Q: The target is the transcriptional regulatory protein OmpR from Faecalicoccus: MSKTMDNKINLLGNFCMENHISMTELQKLVKDREEKRTSSNEDHFENFKAFENKTIRSGDIKIDFEKKLAYKDKKLLNVHEHEFLILQMLVANQKEVISDIELLDLLRMYHHEVTRESLIVYASRISKMVGTSPIEEKYIRRMQKRGYYWSFSVTKK

The starting minibinder is: SKKELRKMLRYFENLINELEKHAKEGKTSFRFLKSFMSFVIARIEDFLISLKKQGLKKSKEAKKAKKLYKRIQKLYLKVYKKRRKQ

In silico complex, binder last:
Amino acid sequence: MSKTMDNKINLLGNFCMENHISMTELQKLVKDREEKRTSSNEDHFENFKAFENKTIRSGDIKIDFEKKLAYKDKKLLNVHEHEFLILQMLVANQKEVISDIELLDLLRMYHHEVTRESLIVYASRISKMVGTSPIEEKYIRRMQKRGYYWSFSVTKK
Amino acid sequence: SKKELRKMLRYFENLINELEKHAKEGKTSFRFLKSFMSFVIARIEDFLISLKKQGLKKSKEAKKAKKLYKRIQKLYLKVYKKRRKQ
């Protein structure tokens, strides 16, 4: 459902760019054609679970969620289970801030009881492993006092 | 051509200006704002990658595109924060 809306926006966005249509005009077009579907809250954990058994790409990062493997530029990353869970949560919710509390809850759900201080160390390590995107920006960014997010666009294979 | 690159940059900037207005006004749904911001972010990423492939990584156009990219990423995070308070 949210992917269908994203597809509609992508199609309309491309049309607008080719025809120099403003966002105000685009918003009217989308609203006029949208059914009376109400927006539902997205659940970060539901997105996390929806990526199981999939392969995704983001820049030079490839992640195989079925095999629990992550690659940077075709080189396998030495990612521990708790780091892979963090990576999956961030990538599944690309560009959205995932709070420290949400990540701690995720890790606890998967039997990793860790301190917030340890979480910071784990997030830093995975951030260094994935490094920077093809546009030379860090993949994993910290939003001070709020959490972490995956900054580059994600595509499915 | 550089003329078409600058035209695209003006279009990105105009889209970001409109997105900032709609985010401030609060009358546009979170789902629409998020989807359209994600679309614009991805288009700027593609634009920057294309400039790098053309050997224009250090051009004035690439520098402006990076500024626009950071600007809309900041807006995206603000919109997400505002959503959590609703």
């Amino acid at each position: 459902m949210s992917k269908t809306m994203d597809n509609k926006i992508n199609l309309l966005g491309n049309f607008c760019m080719e025809n120099h249509i403003s966002m105000t005009e685009l918003q009217k077009l989308v609203k006029d054609r949208e059914e009376k579907r109400t927006s539902s809250n997205e659940d970060h954990f539901e997105n996390f679970k929806a990526f199981e058994n999939k392969t995704i790409r983001s820049g030079d990062i490839k992640i195989d969620f079925e095999k629990k493997l992550a690659y940077k530029d075709k080189k396998l990353l030495n990612v521990h289970e708790h780091e892979f869970l963090i990576l999956q949560m961030l990538v599944a919710n690309q560009k959205e801030v995932i709070s420290d509390i949400e990540l701690l809850d995720l890790l606890r759900m998967y039997h990793h009881e860790v301190t917030r201080e340890s979480l910071i160390v784990y997030a830093s390590r995975i951030s260094k492993m994935v490094g920077t995107s093809p546009i030379e920006e860090k993949y994993i960014r910290r939003m001070q006092k709020r959490g972490y997010y995956w900054s580059f666009s994600v595509t499915k294979k | 051509s550089k003329k078409e690159l600058r035209k695209m940059l003006r279009y990105f900037e105009n889209l970001i200006n409109e997105l900032e207005k709609h985010a401030k006004e609060g009358k546009t749904s979170f789902r629409f704002l998020k989807s359209f911001m994600s679309f614009v972010i991805a288009r700027i990423e593609d634009f920057l990658i294309s400039l790098k492939k053309q050997g224009l990584k250090k051009s004035k156009e690439a520098k402006k595109a990076k500024k626009l990219y950071k600007r809309i990423q900041k807006l995206y995070l603000k919109v997400y924060k505002k959503r959590r308070k609703q």

All structures and binding effects here are computed, not measured.

What does the binder substitution Leu48Arg, in helix 2, do?

A: Leu48 has no assignable contacts, since the starting design cannot be placed reliably on the target. The substitution is predicted to weaken binding and is dropped. Placement stays uncertain, leaving no structural explanation.

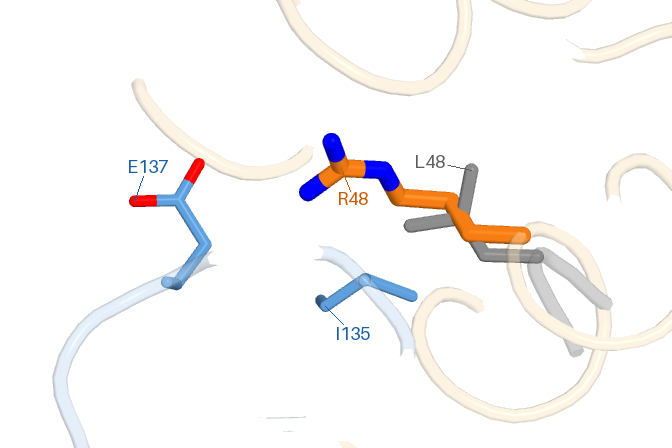
Leu48Arg near target Ile135 and Glu137, with the old side chain gray, the new one orange and target residues blue. Only one of the repeated predictions is pictured each time, with dashes for its possible hydrogen bonds; the description keeps to bonds found in a majority of the models.

Q: What about Tyr11Arg in helix 1 with Phe39Gln in helix 2?

A: Neither original residue has a dependable partner. Predicted binding is about the same, and the binder still lacks a settled position. Neither substitution is kept.

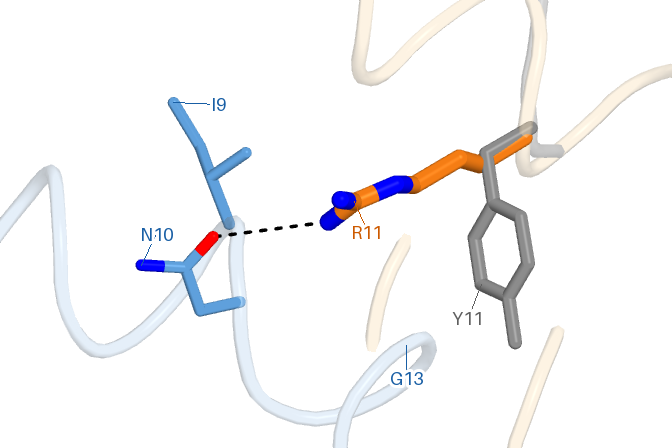
Tyr11Arg near target Ile9, Asn10 and Gly13, with the old binder overlaid on the new pose.

Q: And Tyr76His, in helix 3?

A: Tyr76's contacts are likewise unknown. This step is predicted to strengthen binding greatly, and it becomes the parent, the design that further steps build on. The binder now has a defined position, with His76 hydrogen-bonding to the backbone of target Lys95 and resting against target Tyr149. The smaller ring may place a polar group where tyrosine cannot.

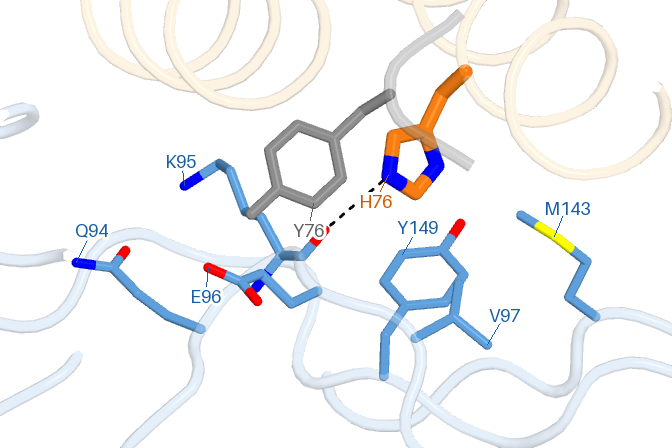
Tyr76His with target Lys95, Met143 and Tyr149.

Q: How does Lys34Phe in helix 2 fare?

A: Lys34 lies against target Glu96 and forms a salt bridge with it. Modelled binding weakens sharply, so lysine stays. Phenylalanine still touches Glu96 but cannot pair with its charge, the likely cost.

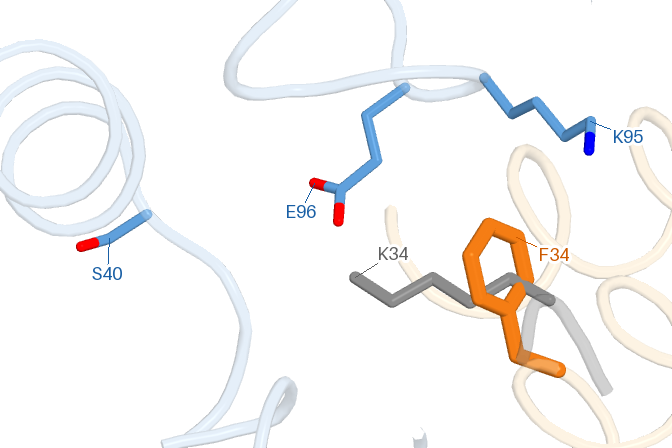
Lys34Phe with target Ser40, Lys95 and Glu96.

Q: What of Phe36Tyr in helix 2 with Lys81Glu in helix 3?

A: Phe36 contacts target Met23 and Leu26, while Lys81's backbone hydrogen-bonds to target Arg146. The pair is predicted to weaken binding and is discarded. Tyr36 adds target Ile9, and Glu81 trades the hydrogen bond for a salt bridge to Arg146. A hydroxyl may suit that nonpolar patch poorly, but either substitution could be responsible.

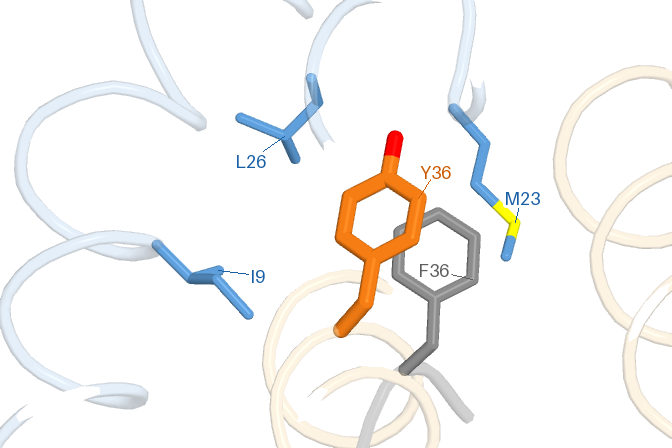
Phe36Tyr with target Ile9, Met23 and Leu26.

Q: What happens with Asn17Ser in helix 1?

A: Asn17 has no lasting contact with the target. The substitution is predicted to strengthen binding and joins the parent. Ser17 has no partner either, and binder Phe39 loses target Asn10, so the contacts do not explain the gain.

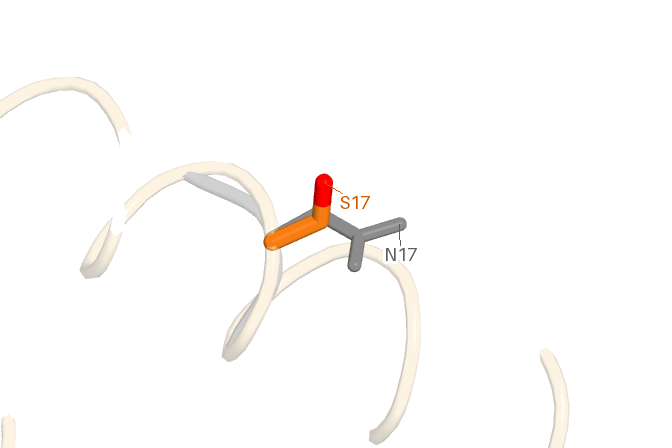
Asn17Ser, with no target residue near enough to draw.

Q: How about Glu18Lys and His22Glu in helix 1, Leu48Ile in helix 2 and Arg83His in a loop?

A: Glu18 touches target Ser22 and Met23, hydrogen-bonding to the latter's backbone. His22 touches target Met23 and hydrogen-bonds to target Thr24, Leu48 meets target Ile135, and Arg83 has no regular partner. Predicted binding is far weaker, and the parent stands. The binder shifts, and both hydrogen bonds vanish while the Met23 and Ile135 contacts survive. Those bonds may matter, though no substitution is isolated.

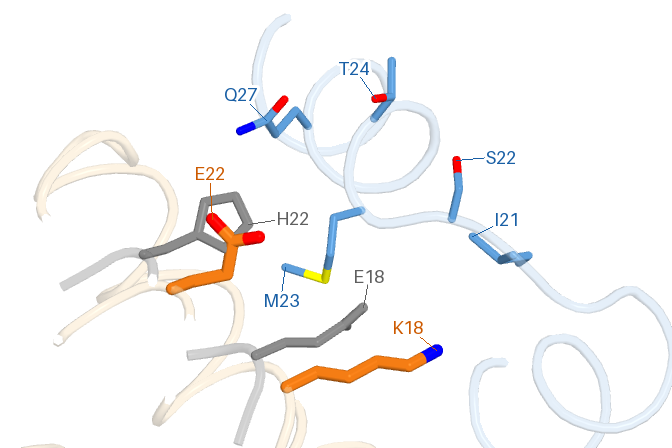
Glu18Lys and His22Glu with target Ser22, Met23 and Thr24.

Q: What does Lys34Glu do?

A: In the parent, Lys34 pairs with target Glu96. Reversing its charge is predicted to weaken binding greatly and is not kept. Glu34 loses the salt bridge and sits near target Asp6, another negative charge. Together with the phenylalanine result, this suggests that the acidic patch favors a positive residue here.

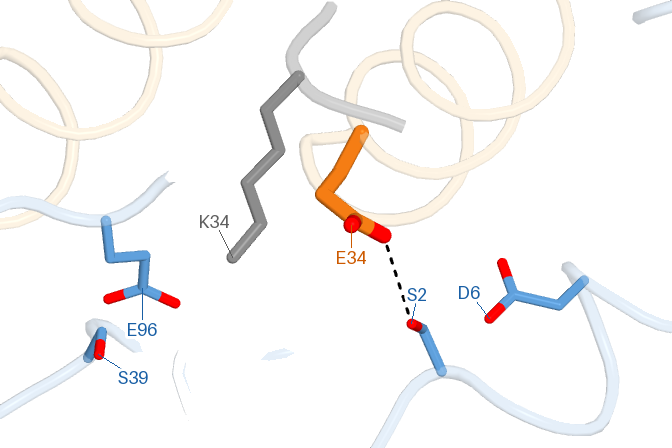
Lys34Glu with target Asp6 and Glu96.

Q: And Phe36Met with Ser38Lys, both in helix 2?

A: Phe36 lies against target Ile9, Met23 and Leu26, while Ser38 only grazes target Lys95. Computed binding strengthens, and both carry forward. Met36 retains Ile9 and Leu26. Lys38 runs along target Lys95 and Glu96 and forms salt bridges with target Asp6 and Glu96. Extra positive charge at the acidic patch plausibly helps, although methionine's share cannot be separated.

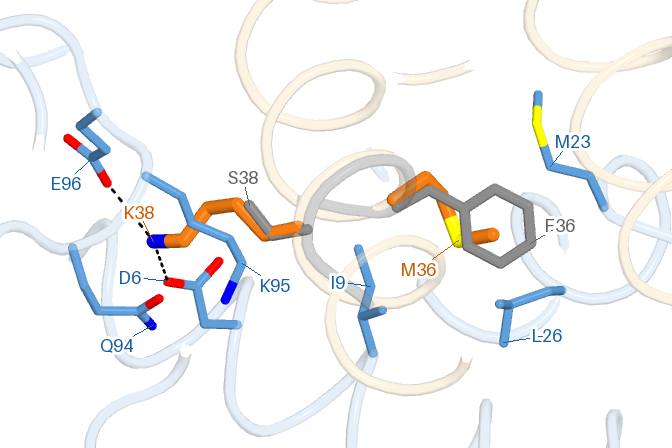
Phe36Met and Ser38Lys with target Asp6, Ile9, Leu26, Lys95 and Glu96.

Q: What about His76Asn?

A: His76 hydrogen-bonds to the backbone of target Lys95 and contacts target Met143 and Tyr149. Asparagine is predicted to weaken binding, so histidine remains. Asn76 preserves the hydrogen bond but loses both other contacts. Since tyrosine also fares worse, the site seems to prefer a compact ring that both bonds and packs.

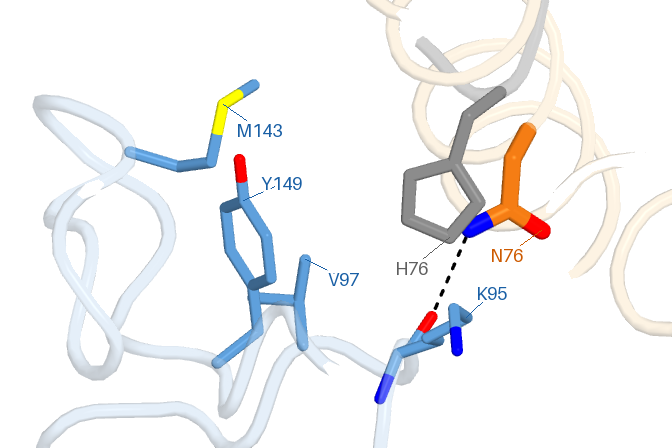
His76Asn with target Lys95, Met143 and Tyr149.

Q: How do Tyr11Asn in helix 1 and Arg31Phe in helix 2 fare together?

A: Tyr11 hydrogen-bonds to the backbones of target Met17 and Ile21 and touches target Met17 and His20. Arg31 touches target Met1 and bonds to its backbone. Predicted binding is essentially unchanged, and the parent is retained. Those hydrogen bonds disappear and Asn11 keeps only Met17, while Phe31 meets target Met5 and Ile9. The new nonpolar contacts may offset the losses.

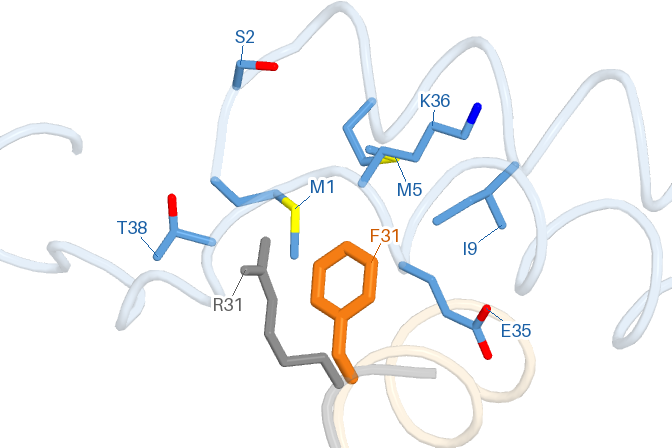
Arg31Phe with target Met1, Met5 and Ile9.

Q: What comes of combining Lys7Glu, Ser29Asn, Phe32Gln and Lys66Gln?

A: Lys7 in helix 1 touches target His20, and Ser29, in a loop, has no stable partner. Phe32 in helix 2 nestles among target Ile9, Met23, Gln27 and Val30, while Lys66 in helix 3 brushes target Ile135 and Glu136. The step is predicted to weaken binding and is dropped. The binder moves, Glu7 and Asn29 make no consistent contact, Gln66 stays peripheral, and Gln32 retains only Val30. Removing a ring from a largely hydrophobic patch is one plausible cause among several.

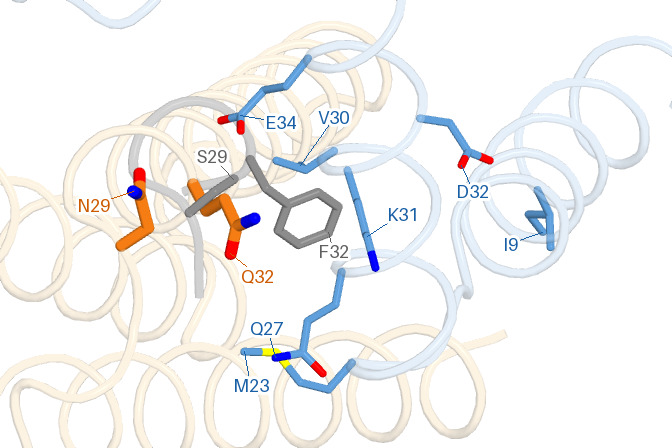
Phe32Gln and Ser29Asn with target Ile9, Met23, Gln27 and Val30.

Q: And Ser29Val alone?

A: Ser29 holds no steady contact from its loop. Valine weakens predicted binding, so serine stays. Val29 finds no partner either, but the binder shifts, and its Met8 and Tyr11 lose target Met17 and His20, respectively. The effect may be indirect, with the branched side chain altering the loop's shape.

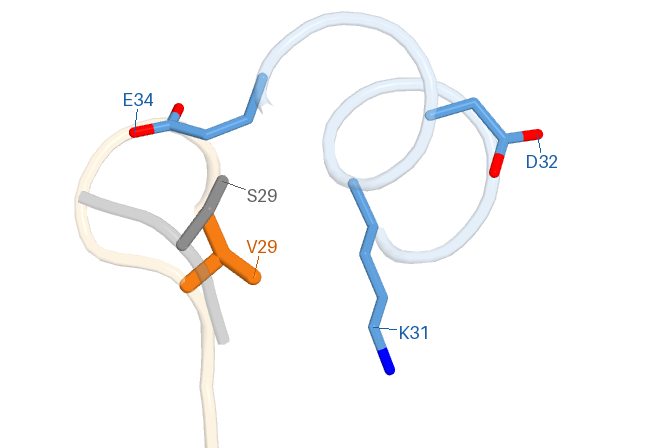
Ser29Val near target Lys31, Asp32 and Glu34.

Q: What does Leu19Ala in helix 1 do?

A: Leu19 rests against target Met23. Trimming it is predicted to weaken binding, and leucine is kept. Ala19 loses that contact, as does binder Phe32, suggesting that leucine supports a hydrophobic cluster around the methionine.

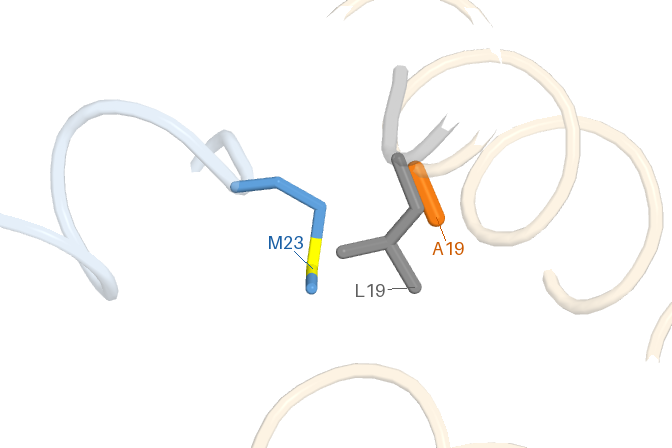
Leu19Ala with target Met23.

Q: What about Leu15Phe, Glu45Gly, Lys52Leu and Lys85Arg together?

A: Leu15 in helix 1 touches target Met23. Glu45 in helix 2 forms a salt bridge with target Lys95, lies against target Phe152 and hydrogen-bonds to target Ser153. Lys52, also in helix 2, skims target Pro134, and loop residue Lys85 grazes target Arg146. Modelled binding weakens greatly, and none is kept. The binder can no longer be placed reliably. Glycine removes Glu45's side chain and tends to destabilize helices, making it a suspect, but the others may contribute.

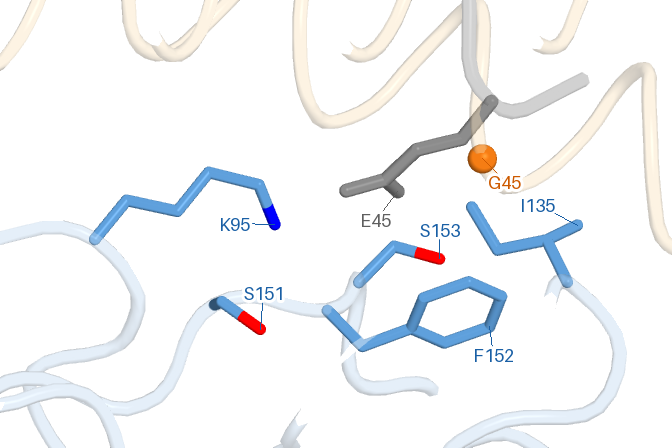
Glu45Gly with target Lys95, Phe152 and Ser153.

Q: How about Arg31Lys with Lys81Phe?

A: Arg31 hydrogen-bonds to the backbone of target Met1, and Lys81's backbone bonds to target Arg146. The pair is predicted to weaken binding sharply, leaving the parent in place. Lys31 scarcely reaches target Glu42, while Phe81 meets target Val97, Met143 and Arg146. The binder shifts, pulling its Leu15 off target Met23 and its Phe32 off target Ile9. Those losses may outweigh the new packing.

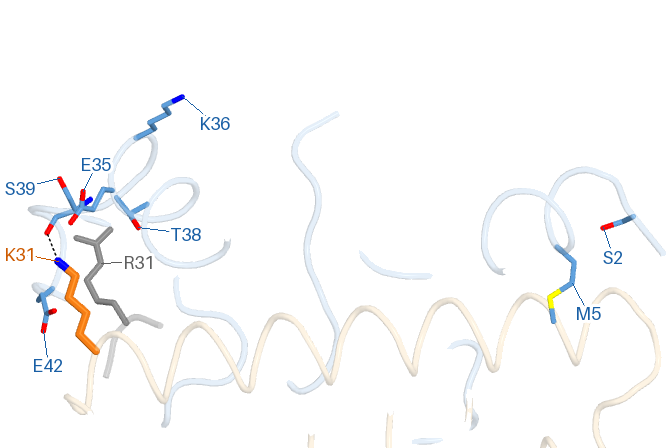
Arg31Lys with target Ser2, Met5 and Glu42.

Q: What happens with Lys3Glu and Leu5His in helix 1, plus Ser35Glu and Phe39Ile in helix 2?

A: Lys3 and Leu5 have no persistent partners. Ser35 hydrogen-bonds to target Asp6 and touches target Ile9, and Phe39 covers target Ile9, Asn10, Gly13 and Asn14. The step is predicted to strengthen binding, and all four are kept. Glu3 and His5 remain unengaged. Ile39 exchanges Ile9 for target Met17, which binder Phe12 and Leu15 now also reach. This hydrophobic packing may compensate for Glu35 sitting near the like charges of target Asp6 and Glu96, but no single substitution can be credited.

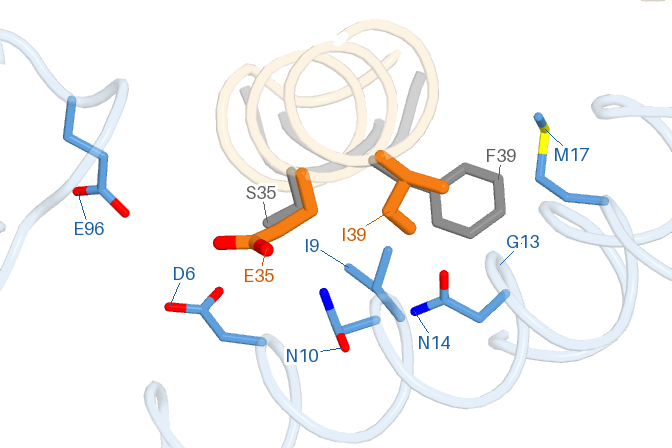
Phe39Ile and Ser35Glu with target Asp6, Ile9, Met17 and Glu96.

Q: Which design is best overall?

A: The one carrying Lys3Glu, Leu5His, Asn17Ser, Ser35Glu, Phe36Met, Ser38Lys, Phe39Ile and Tyr76His. Its interface is confidently modelled, and it is predicted to bind far more strongly than the start. Its sequence is: SKEEHRKMLRYFENLISELEKHAKEGKTSFRFLKEMMKIVIARIEDFLISLKKQGLKKSKEAKKAKKLYKRIQKLHLKVYKKRRKQ

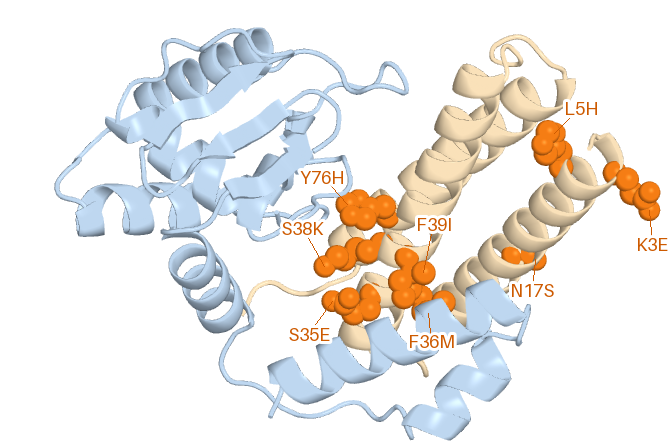
The final complex, with the target pale blue, the binder pale orange and side chains differing from the start as orange spheres.

Q: So what does this target want from a binder?

A: The clearest predictions favor histidine at binder position 76, bonding to the backbone of target Lys95 beside target Tyr149, lysine at 34 facing target Asp6 and Glu96, and leucine at 19 against target Met23. Serine is favored at binder positions 17 and 29, for less clear reasons.

Combined steps lend more tentative support to binder Lys38 at the acidic patch, and to hydrophobic Phe32, Met36 and Ile39 across target Ile9, Met17, Met23 and Leu26. They also favor keeping the hydrogen bonds of binder Glu18 and His22, and binder Glu45 against target Lys95 and Ser153.

The predictions argue against removing or reversing the charge at binder position 34, using tyrosine or asparagine at 76, shrinking Leu19, or placing valine in the loop at 29.